# Side-chain changes in a nanobody against human mitochondrial arginine–tRNA ligase

The site on this segment of human probable mitochondrial arginine–tRNA ligase is chemically mixed. Its helices and loops present greasy side chains among glutamines, backbone polar groups and charges of both signs. A binder has to cover the nonpolar surface without leaving the polar groups short of partners.

Target sequence: MQFGLLGTGFQLFGYEEKLQSNPLQHLFEVYVQVNKEAADDKSVAKAAQEFFQRLELGDVQALSLWQKFRDLSIEEYIRVYKRLGVYFDEYSGESFYREKSQEILQLL

Starting nanobody: QVQLQESGGGLVQAGGSLRLSCVASGRSIADYNMVWFRQAPGKERKFVAAIYGDSPTYAESVKGRFTISRDNAKNTVHLQMNSLKPEDTAVYYCHSYDYEEKKRYWGKGTQVTVSS

In silico complex, binder last:
């Protein structure tokens, strides 16, 4: 279900250029947005359920989107960690970025 | 301020075809995901198709019969509907999401009625 929400969220609310340039932040923002919208709009929740079913059935388009999200996210996570190390300051964007990144990686 | 206007609906016999258009104003659609939803009488609104970049996606019930496309020069998205069935009868809504405003925009809808 959670991955169905992310896939549907990107299809409805995503922005390709932000996915390419800042995948972890963008996917986190999309995930937050789709959860809000699904609470108020049953058609969003239903679409997410159907997307998840497509993944379970091996639908090529759904799997390709999942792999795209995963590959971009892992690549960015590794780059950021290696450049900046593992220390995050709560008063800086790096601490917030790490939390967003780990939440998204946990979903993938 | 984004405005979406659907057109191209009507009455058609089963097996027939219709082409819906959604013209956007107030903002270019080139960078945005464009989505069609539909709502049959007495039922919940349902996702039909979306296009993000050059990548279309479809609800299973319409895959192979419907084609979504965009014409960025005319700021228009299309839904080509072939092999129409009575269960495709609904009001079809164009939808877009403004990422910066975090706001969904809907058209007023266009009626599609498929008779047997």

Numbering runs sequentially along each chain and follows no antibody scheme. Structures and outcomes alike are computed, with each effect drawn from a comparison of predicted interfaces and none from measurement. Each round makes one change to the current lead, initially the starting nanobody.

## Round 1: aspartate in place of Thr57

The binder's Thr57, in CDR2, rests against target Gln11 and hydrogen-bonds to target Arg54. With aspartate there, predicted affinity rises sharply, and this variant becomes the current lead. Asp57 forms a salt bridge with Arg54, hydrogen-bonds to Gln11 and also contacts target Gln61. Elsewhere, binder Tyr99 gains contact with target Tyr15. The likely advantage is that a carboxylate complements the arginine's charge while also accepting a hydrogen bond from the glutamine.

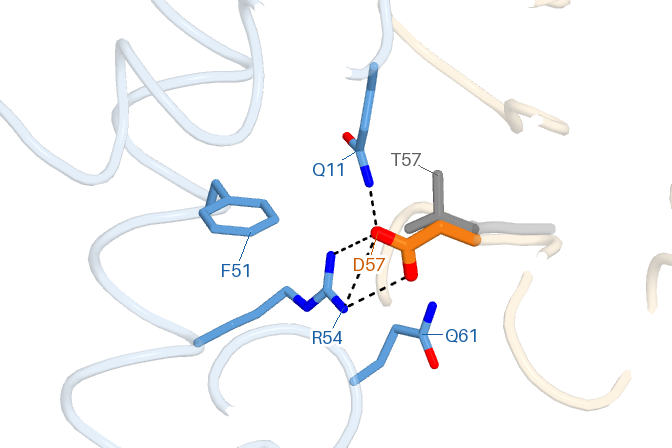
Aspartate in place of Thr57, with the old side chain gray, the new one orange, and target Gln11, Phe51, Arg54 and Gln61 blue. The close-ups each come from a single predicted structure, whose polar contacts are dashed; the discussion ignores those that don't recur across predictions.

## Round 2: serine in place of Tyr97

In CDR3, the binder's Tyr97 lies against target Phe13 and Gln33 and hydrogen-bonds to the latter. Serine is predicted to be very harmful, so tyrosine stays. Ser97 still touches Phe13 and hydrogen-bonds to the backbone of target Leu12, but contact with Gln33 passes to binder Lys102. These contacts apparently cannot replace the broad surface of a ring.

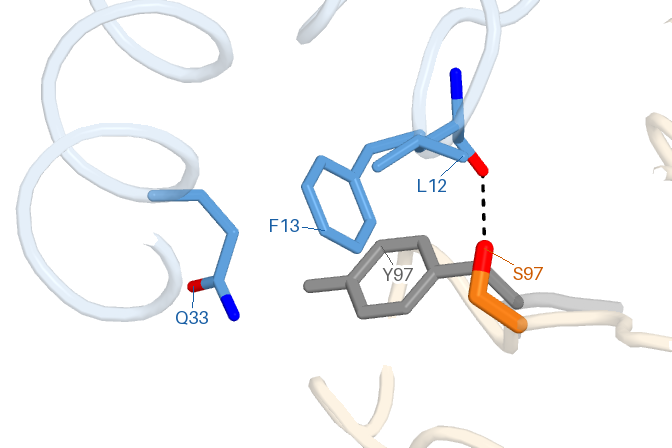
Serine in place of Tyr97, with target Leu12, Phe13 and Gln33.

## Round 3: valine in place of Tyr32

The binder's Tyr32, in CDR1, leans on target Tyr15. Valine is predicted to be harmless but brings no gain and is not kept. Val32 preserves the contact, and binder His95 settles against target Leu12. A smaller nonpolar group seems sufficient here.

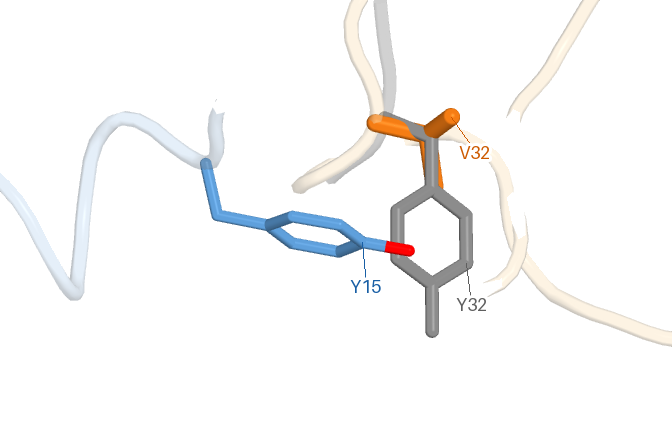
Valine in place of Tyr32, with target Tyr15.

## Round 4: lysine in place of Asp57

The binder's Asp57 pairs with target Arg54 and contacts target Gln11 and Gln61. Lysine is expected to hurt badly, and the current lead stands. The complex can no longer be modelled reliably, so new contacts are unknown. Reversing the charge probably turns attraction to Arg54 into repulsion.

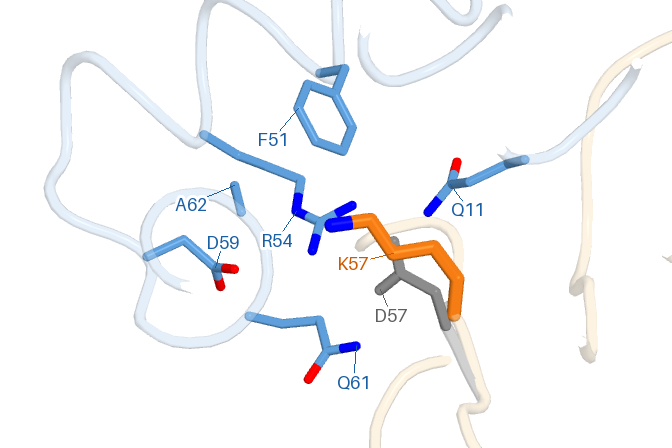
Lysine in place of Asp57, overlaid on the earlier design's pose, with target residues including Gln11, Arg54 and Gln61.

## Round 5: glutamine in place of His95

The binder's His95, in CDR3, only grazes target Leu12 and Phe13. Predicted affinity falls steeply with glutamine, and histidine is retained. Gln95 brushes Leu12 alone, and binder Tyr99 loses contact with target Tyr15. These small differences do not explain so large an effect, though histidine may help to shape the loop.

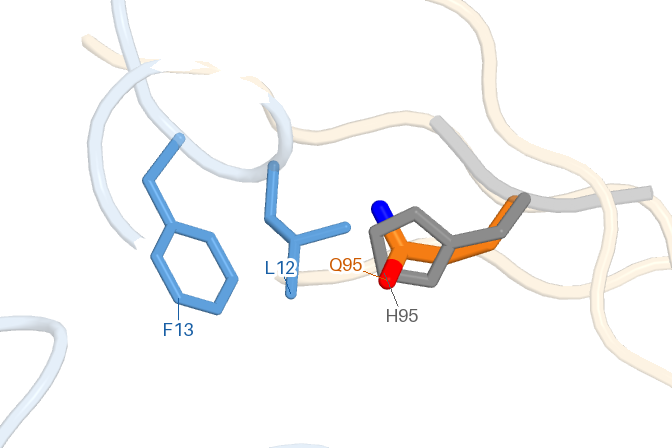
Glutamine in place of His95, with target Leu12 and Phe13.

## Round 6: leucine in place of Asp57

This change exchanges the binder's carboxylate, the partner of target Arg54 and Gln11, for a hydrocarbon of similar shape. It is predicted to be strongly harmful and is dropped. Leu57 touches only Gln11, with no hydrogen bond or salt bridge. Binder Phe37, Phe47 and Tyr52 also lose their respective contacts with target Ser43, Ala47 and Gln11. Filling the space is evidently not enough in this polar spot.

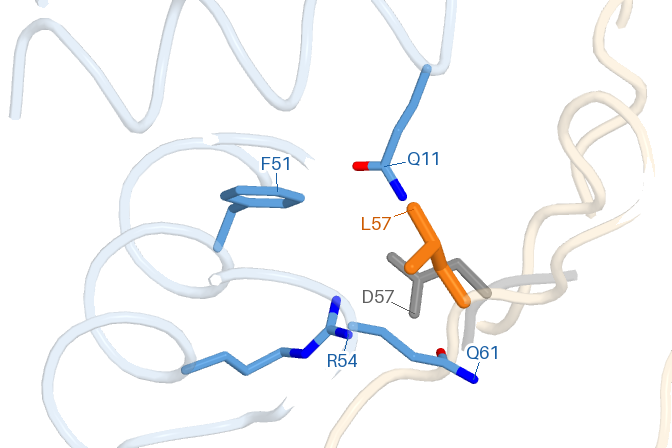
Leucine in place of Asp57, with target Gln11, Phe51, Arg54 and Gln61.

## Round 7: proline in place of Tyr97

Proline replaces the binder's ring that spans target Phe13 and Gln33. The predicted loss of affinity is large, and the current lead is unchanged. No dependable binding arrangement emerges. Proline lacks the aromatic surface and may also distort CDR3 by restricting its backbone.

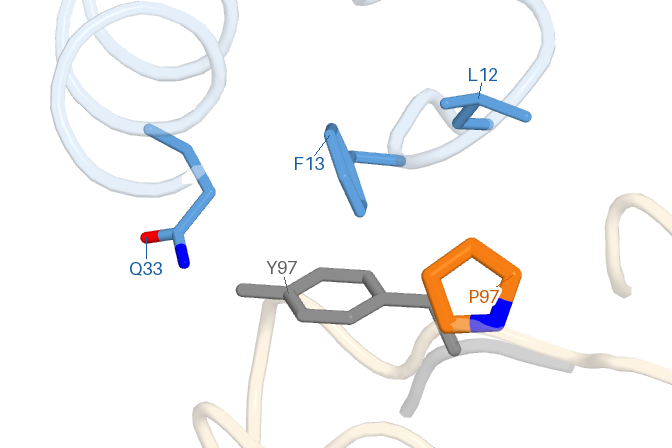
Proline in place of Tyr97, overlaid on the earlier design's pose, with target Leu12, Phe13 and Gln33.

## Round 8: threonine in place of Pro56

The binder's Pro56, in CDR2, hydrogen-bonds through its backbone to target Gln61. Threonine is predicted to be helpful and joins Asp57 in the current lead. The backbone bond persists, and binder Tyr52 gains a hydrogen bond to target Gln11. Since the new side chain adds no contact, the benefit is probably indirect, perhaps from a loop freed of proline's constraint.

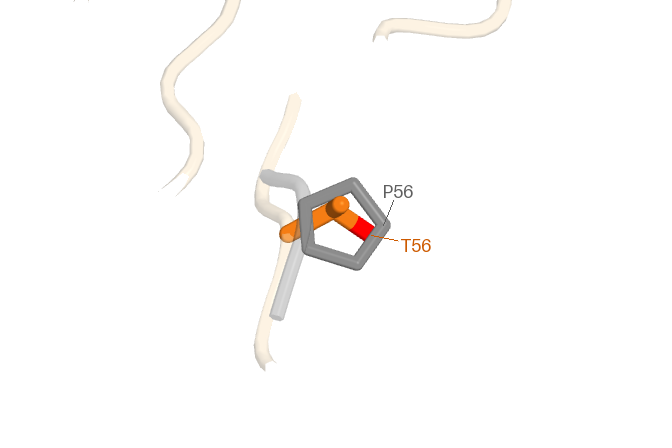
Threonine in place of Pro56, with no target residue near enough to draw.

## Round 9: threonine in place of Asn33

In CDR1, the binder's Asn33 hydrogen-bonds to the backbone of target Phe10, Gln11 and Gly14 and sits against Gln11. Threonine is expected to hurt severely, so asparagine remains. The variant's placement on the target becomes uncertain. A short hydroxyl side chain probably cannot reproduce the way the amide donates and accepts hydrogen bonds along this backbone.

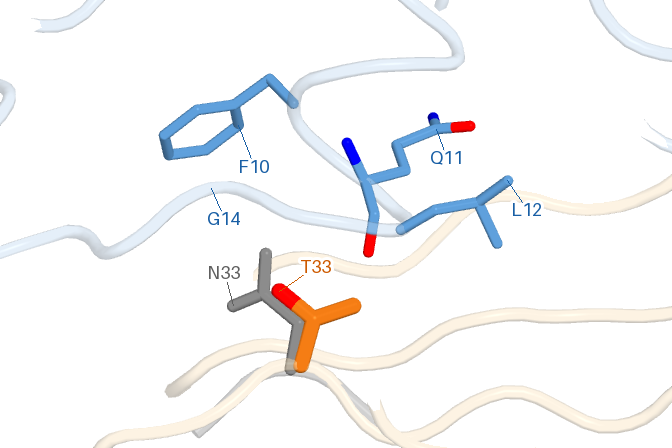
Threonine in place of Asn33, overlaid on the earlier design's pose, with target Phe10, Gln11, Leu12 and Gly14.

## Round 10: phenylalanine in place of Tyr58

The binder's Tyr58, in CDR2, makes only glancing contact with target Arg54. Predicted affinity holds steady with phenylalanine, which is not adopted. Phe58 is equally peripheral, suggesting that the hydroxyl contributes little.

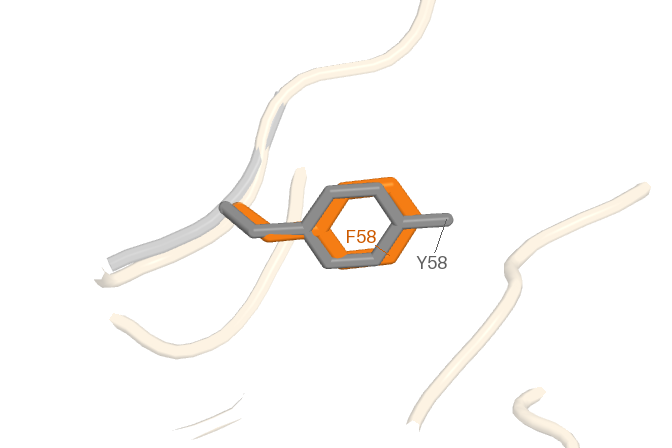
Phenylalanine in place of Tyr58, with no target residue near enough to draw.

## Round 11: phenylalanine in place of Tyr97

This change removes the hydroxyl from the binder's Tyr97, which touches target Phe13 and hydrogen-bonds to target Gln33. It is predicted to be harmless, and the current lead keeps tyrosine. Phe97 contacts both residues without the hydrogen bond, while binder Tyr52 loses contact with target Leu65. The ring therefore seems to matter more than its hydroxyl.

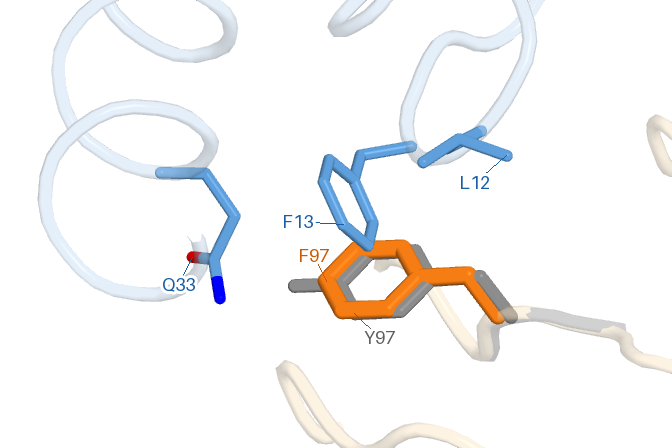
Phenylalanine in place of Tyr97, with target Leu12, Phe13 and Gln33.

## Round 12: threonine in place of Tyr97

A small branched side chain replaces the binder's ring against target Phe13 and Gln33. Predicted affinity falls, and the change is set aside. Like serine, Thr97 touches Phe13 and bonds to the backbone of target Leu12, leaving Gln33 to binder Lys102. Binder Tyr52 also loses contact with target Leu65. Again, the missing aromatic surface is the likely cost.

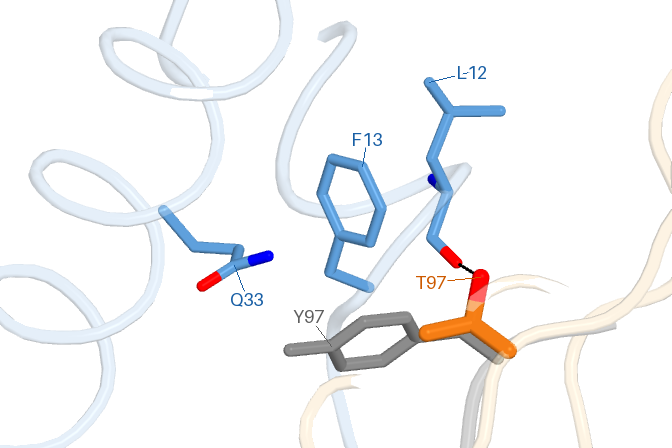
Threonine in place of Tyr97, with target Leu12, Phe13 and Gln33.

## Round 13: arginine in place of Tyr99

The binder's Tyr99, in CDR3, contacts target Lys18 and hydrogen-bonds to target Glu29. Arginine is expected neither to help nor to hurt, and is not carried forward. Arg99 lies against target Tyr15 and forms no salt bridge with Glu29. Binder Asp31 loses contact with Tyr15, and binder Tyr97 loses its hydrogen bond to target Gln33. This part of the interface appears to tolerate rearrangement.

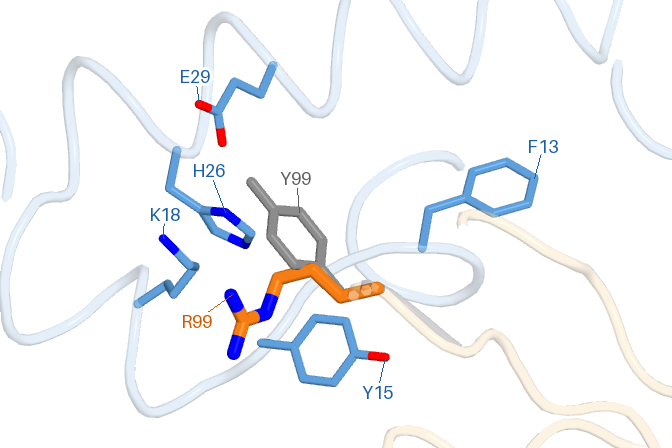
Arginine in place of Tyr99, with target residues including Tyr15, Lys18 and Glu29.

## Round 14: glutamine in place of Asn33

The change lengthens, by one methylene, the binder's amide side chain that bonds to the backbone of target Phe10, Gln11 and Gly14. It is predicted to be highly harmful, and the current lead stands. As with threonine, no trustworthy complex results. The position seems to need both an amide and asparagine's exact reach.

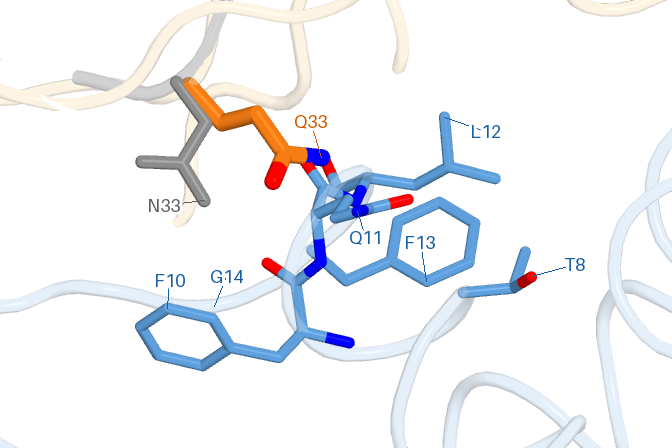
Glutamine in place of Asn33, overlaid on the earlier design's pose, with target residues including Phe10, Gln11 and Gly14.

## Round 15: tryptophan in place of Tyr97

A larger ring system replaces the binder's tyrosine beside target Phe13 and Gln33. Predicted affinity is essentially unchanged, so tyrosine stays. Trp97 touches both residues and hydrogen-bonds to the Phe13 backbone instead of to Gln33. Each aromatic residue tried appears to cover this patch adequately, with no reward for extra size.

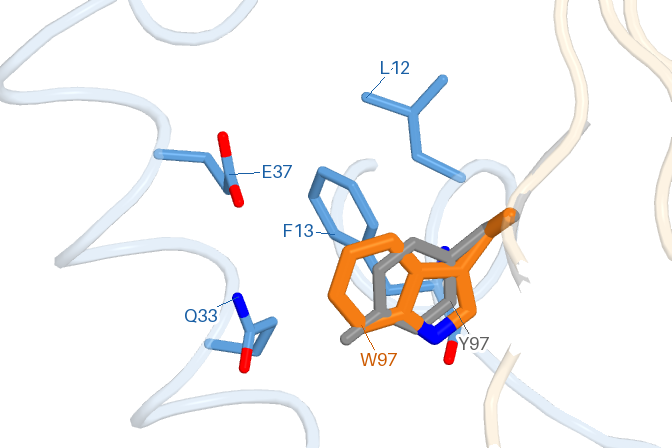
Tryptophan in place of Tyr97, with target Leu12, Phe13, Gln33 and Glu37.

## Round 16: aspartate in place of Ala50

The binder's Ala50, in CDR2, just reaches target Gln11. With aspartate, predicted affinity falls sharply, and alanine is kept. The modelled binding mode is too uncertain to show new contacts. The carboxylate may crowd the space near target Gln11 and Leu12, or be buried there without a compensating charge.

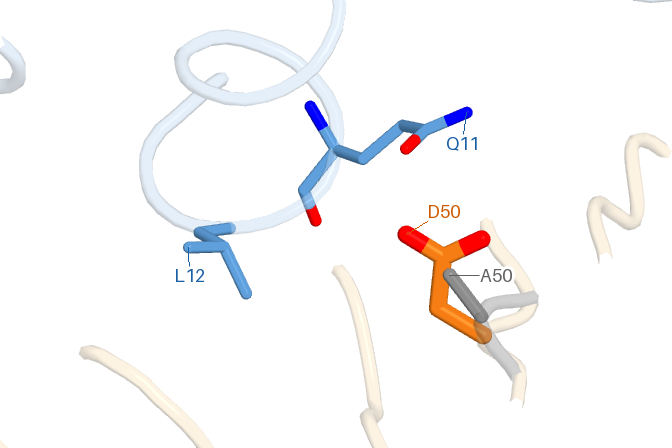
Aspartate in place of Ala50, overlaid on the earlier design's pose, with target Gln11 and Leu12.

## Round 17: serine in place of Thr56

The binder's Thr56 engages target Gln61 through a backbone hydrogen bond. Serine is predicted to be harmless but no improvement, and is not adopted. Ser56 keeps that bond, although binder Glu44 and Asp57 no longer press against target Lys42 and Gln11, respectively. Threonine's methyl group seems dispensable, consistent with the earlier gain coming from the removal of proline.

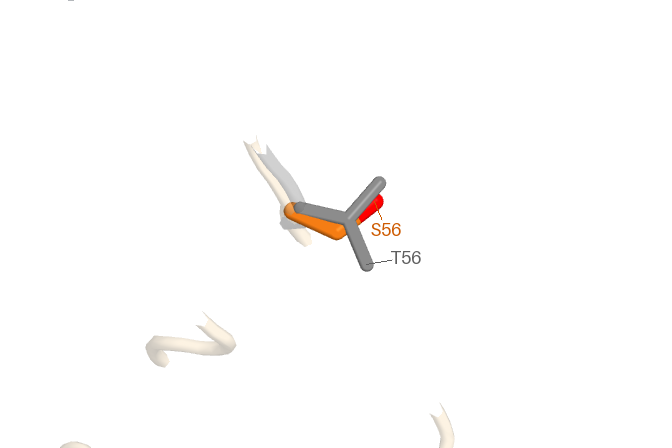
Serine in place of Thr56, with no target residue near enough to draw.

## The final design

The best design overall is the lead from round 8, with aspartate in place of Thr57 and threonine in place of Pro56. Its predicted affinity is far above that of the start, and its interface is modelled with confidence.

Final nanobody: QVQLQESGGGLVQAGGSLRLSCVASGRSIADYNMVWFRQAPGKERKFVAAIYGDSTDYAESVKGRFTISRDNAKNTVHLQMNSLKPEDTAVYYCHSYDYEEKKRYWGKGTQVTVSS

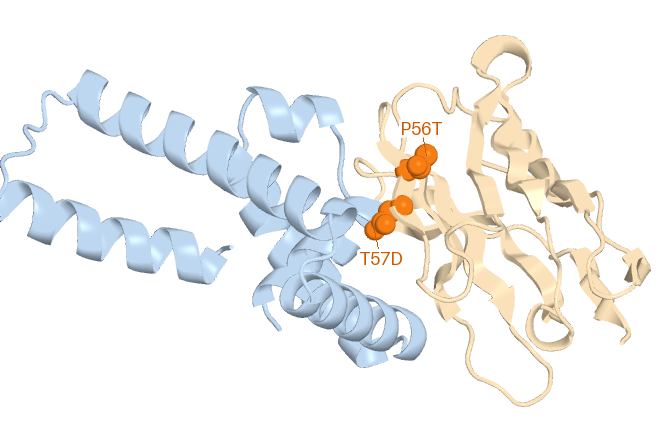
The whole final complex, with the target pale blue, the binder pale orange, and side chains that differ from the start as orange spheres.

## What this target wants from a binder

The predictions favor a binder that closely fits the target stretch from Phe10 to Gly14 and complements the charge of target Arg54. Binder positions 33, 57 and 97 are the clearest supports. They call for asparagine at 33 to meet the target backbone, aspartate at 57 to engage Arg54 and Gln11, and an aromatic ring at 97 to cover target Phe13 and Gln33. Threonine or serine is preferred to proline at binder position 56, and His95 and Ala50 are best retained despite their faint contacts. Binder positions 32, 58 and 99 each tolerate the one alternative tried.

Other modelled contacts remain untested. Binder Val35 and Phe37 cover target Leu12, and binder Tyr52 meets target Phe10, Gln11 and Leu65. Salt bridges join binder Arg104 to target Glu37 and Asp41, binder Arg45 to target Asp41, binder Glu44 to target Lys42, and binder Lys63 to target Asp59.

On the binder, the predictions disfavor a positive or greasy side chain at 57, a small residue or proline at 97, aspartate at 50, glutamine at 95, and even close relatives of asparagine at 33.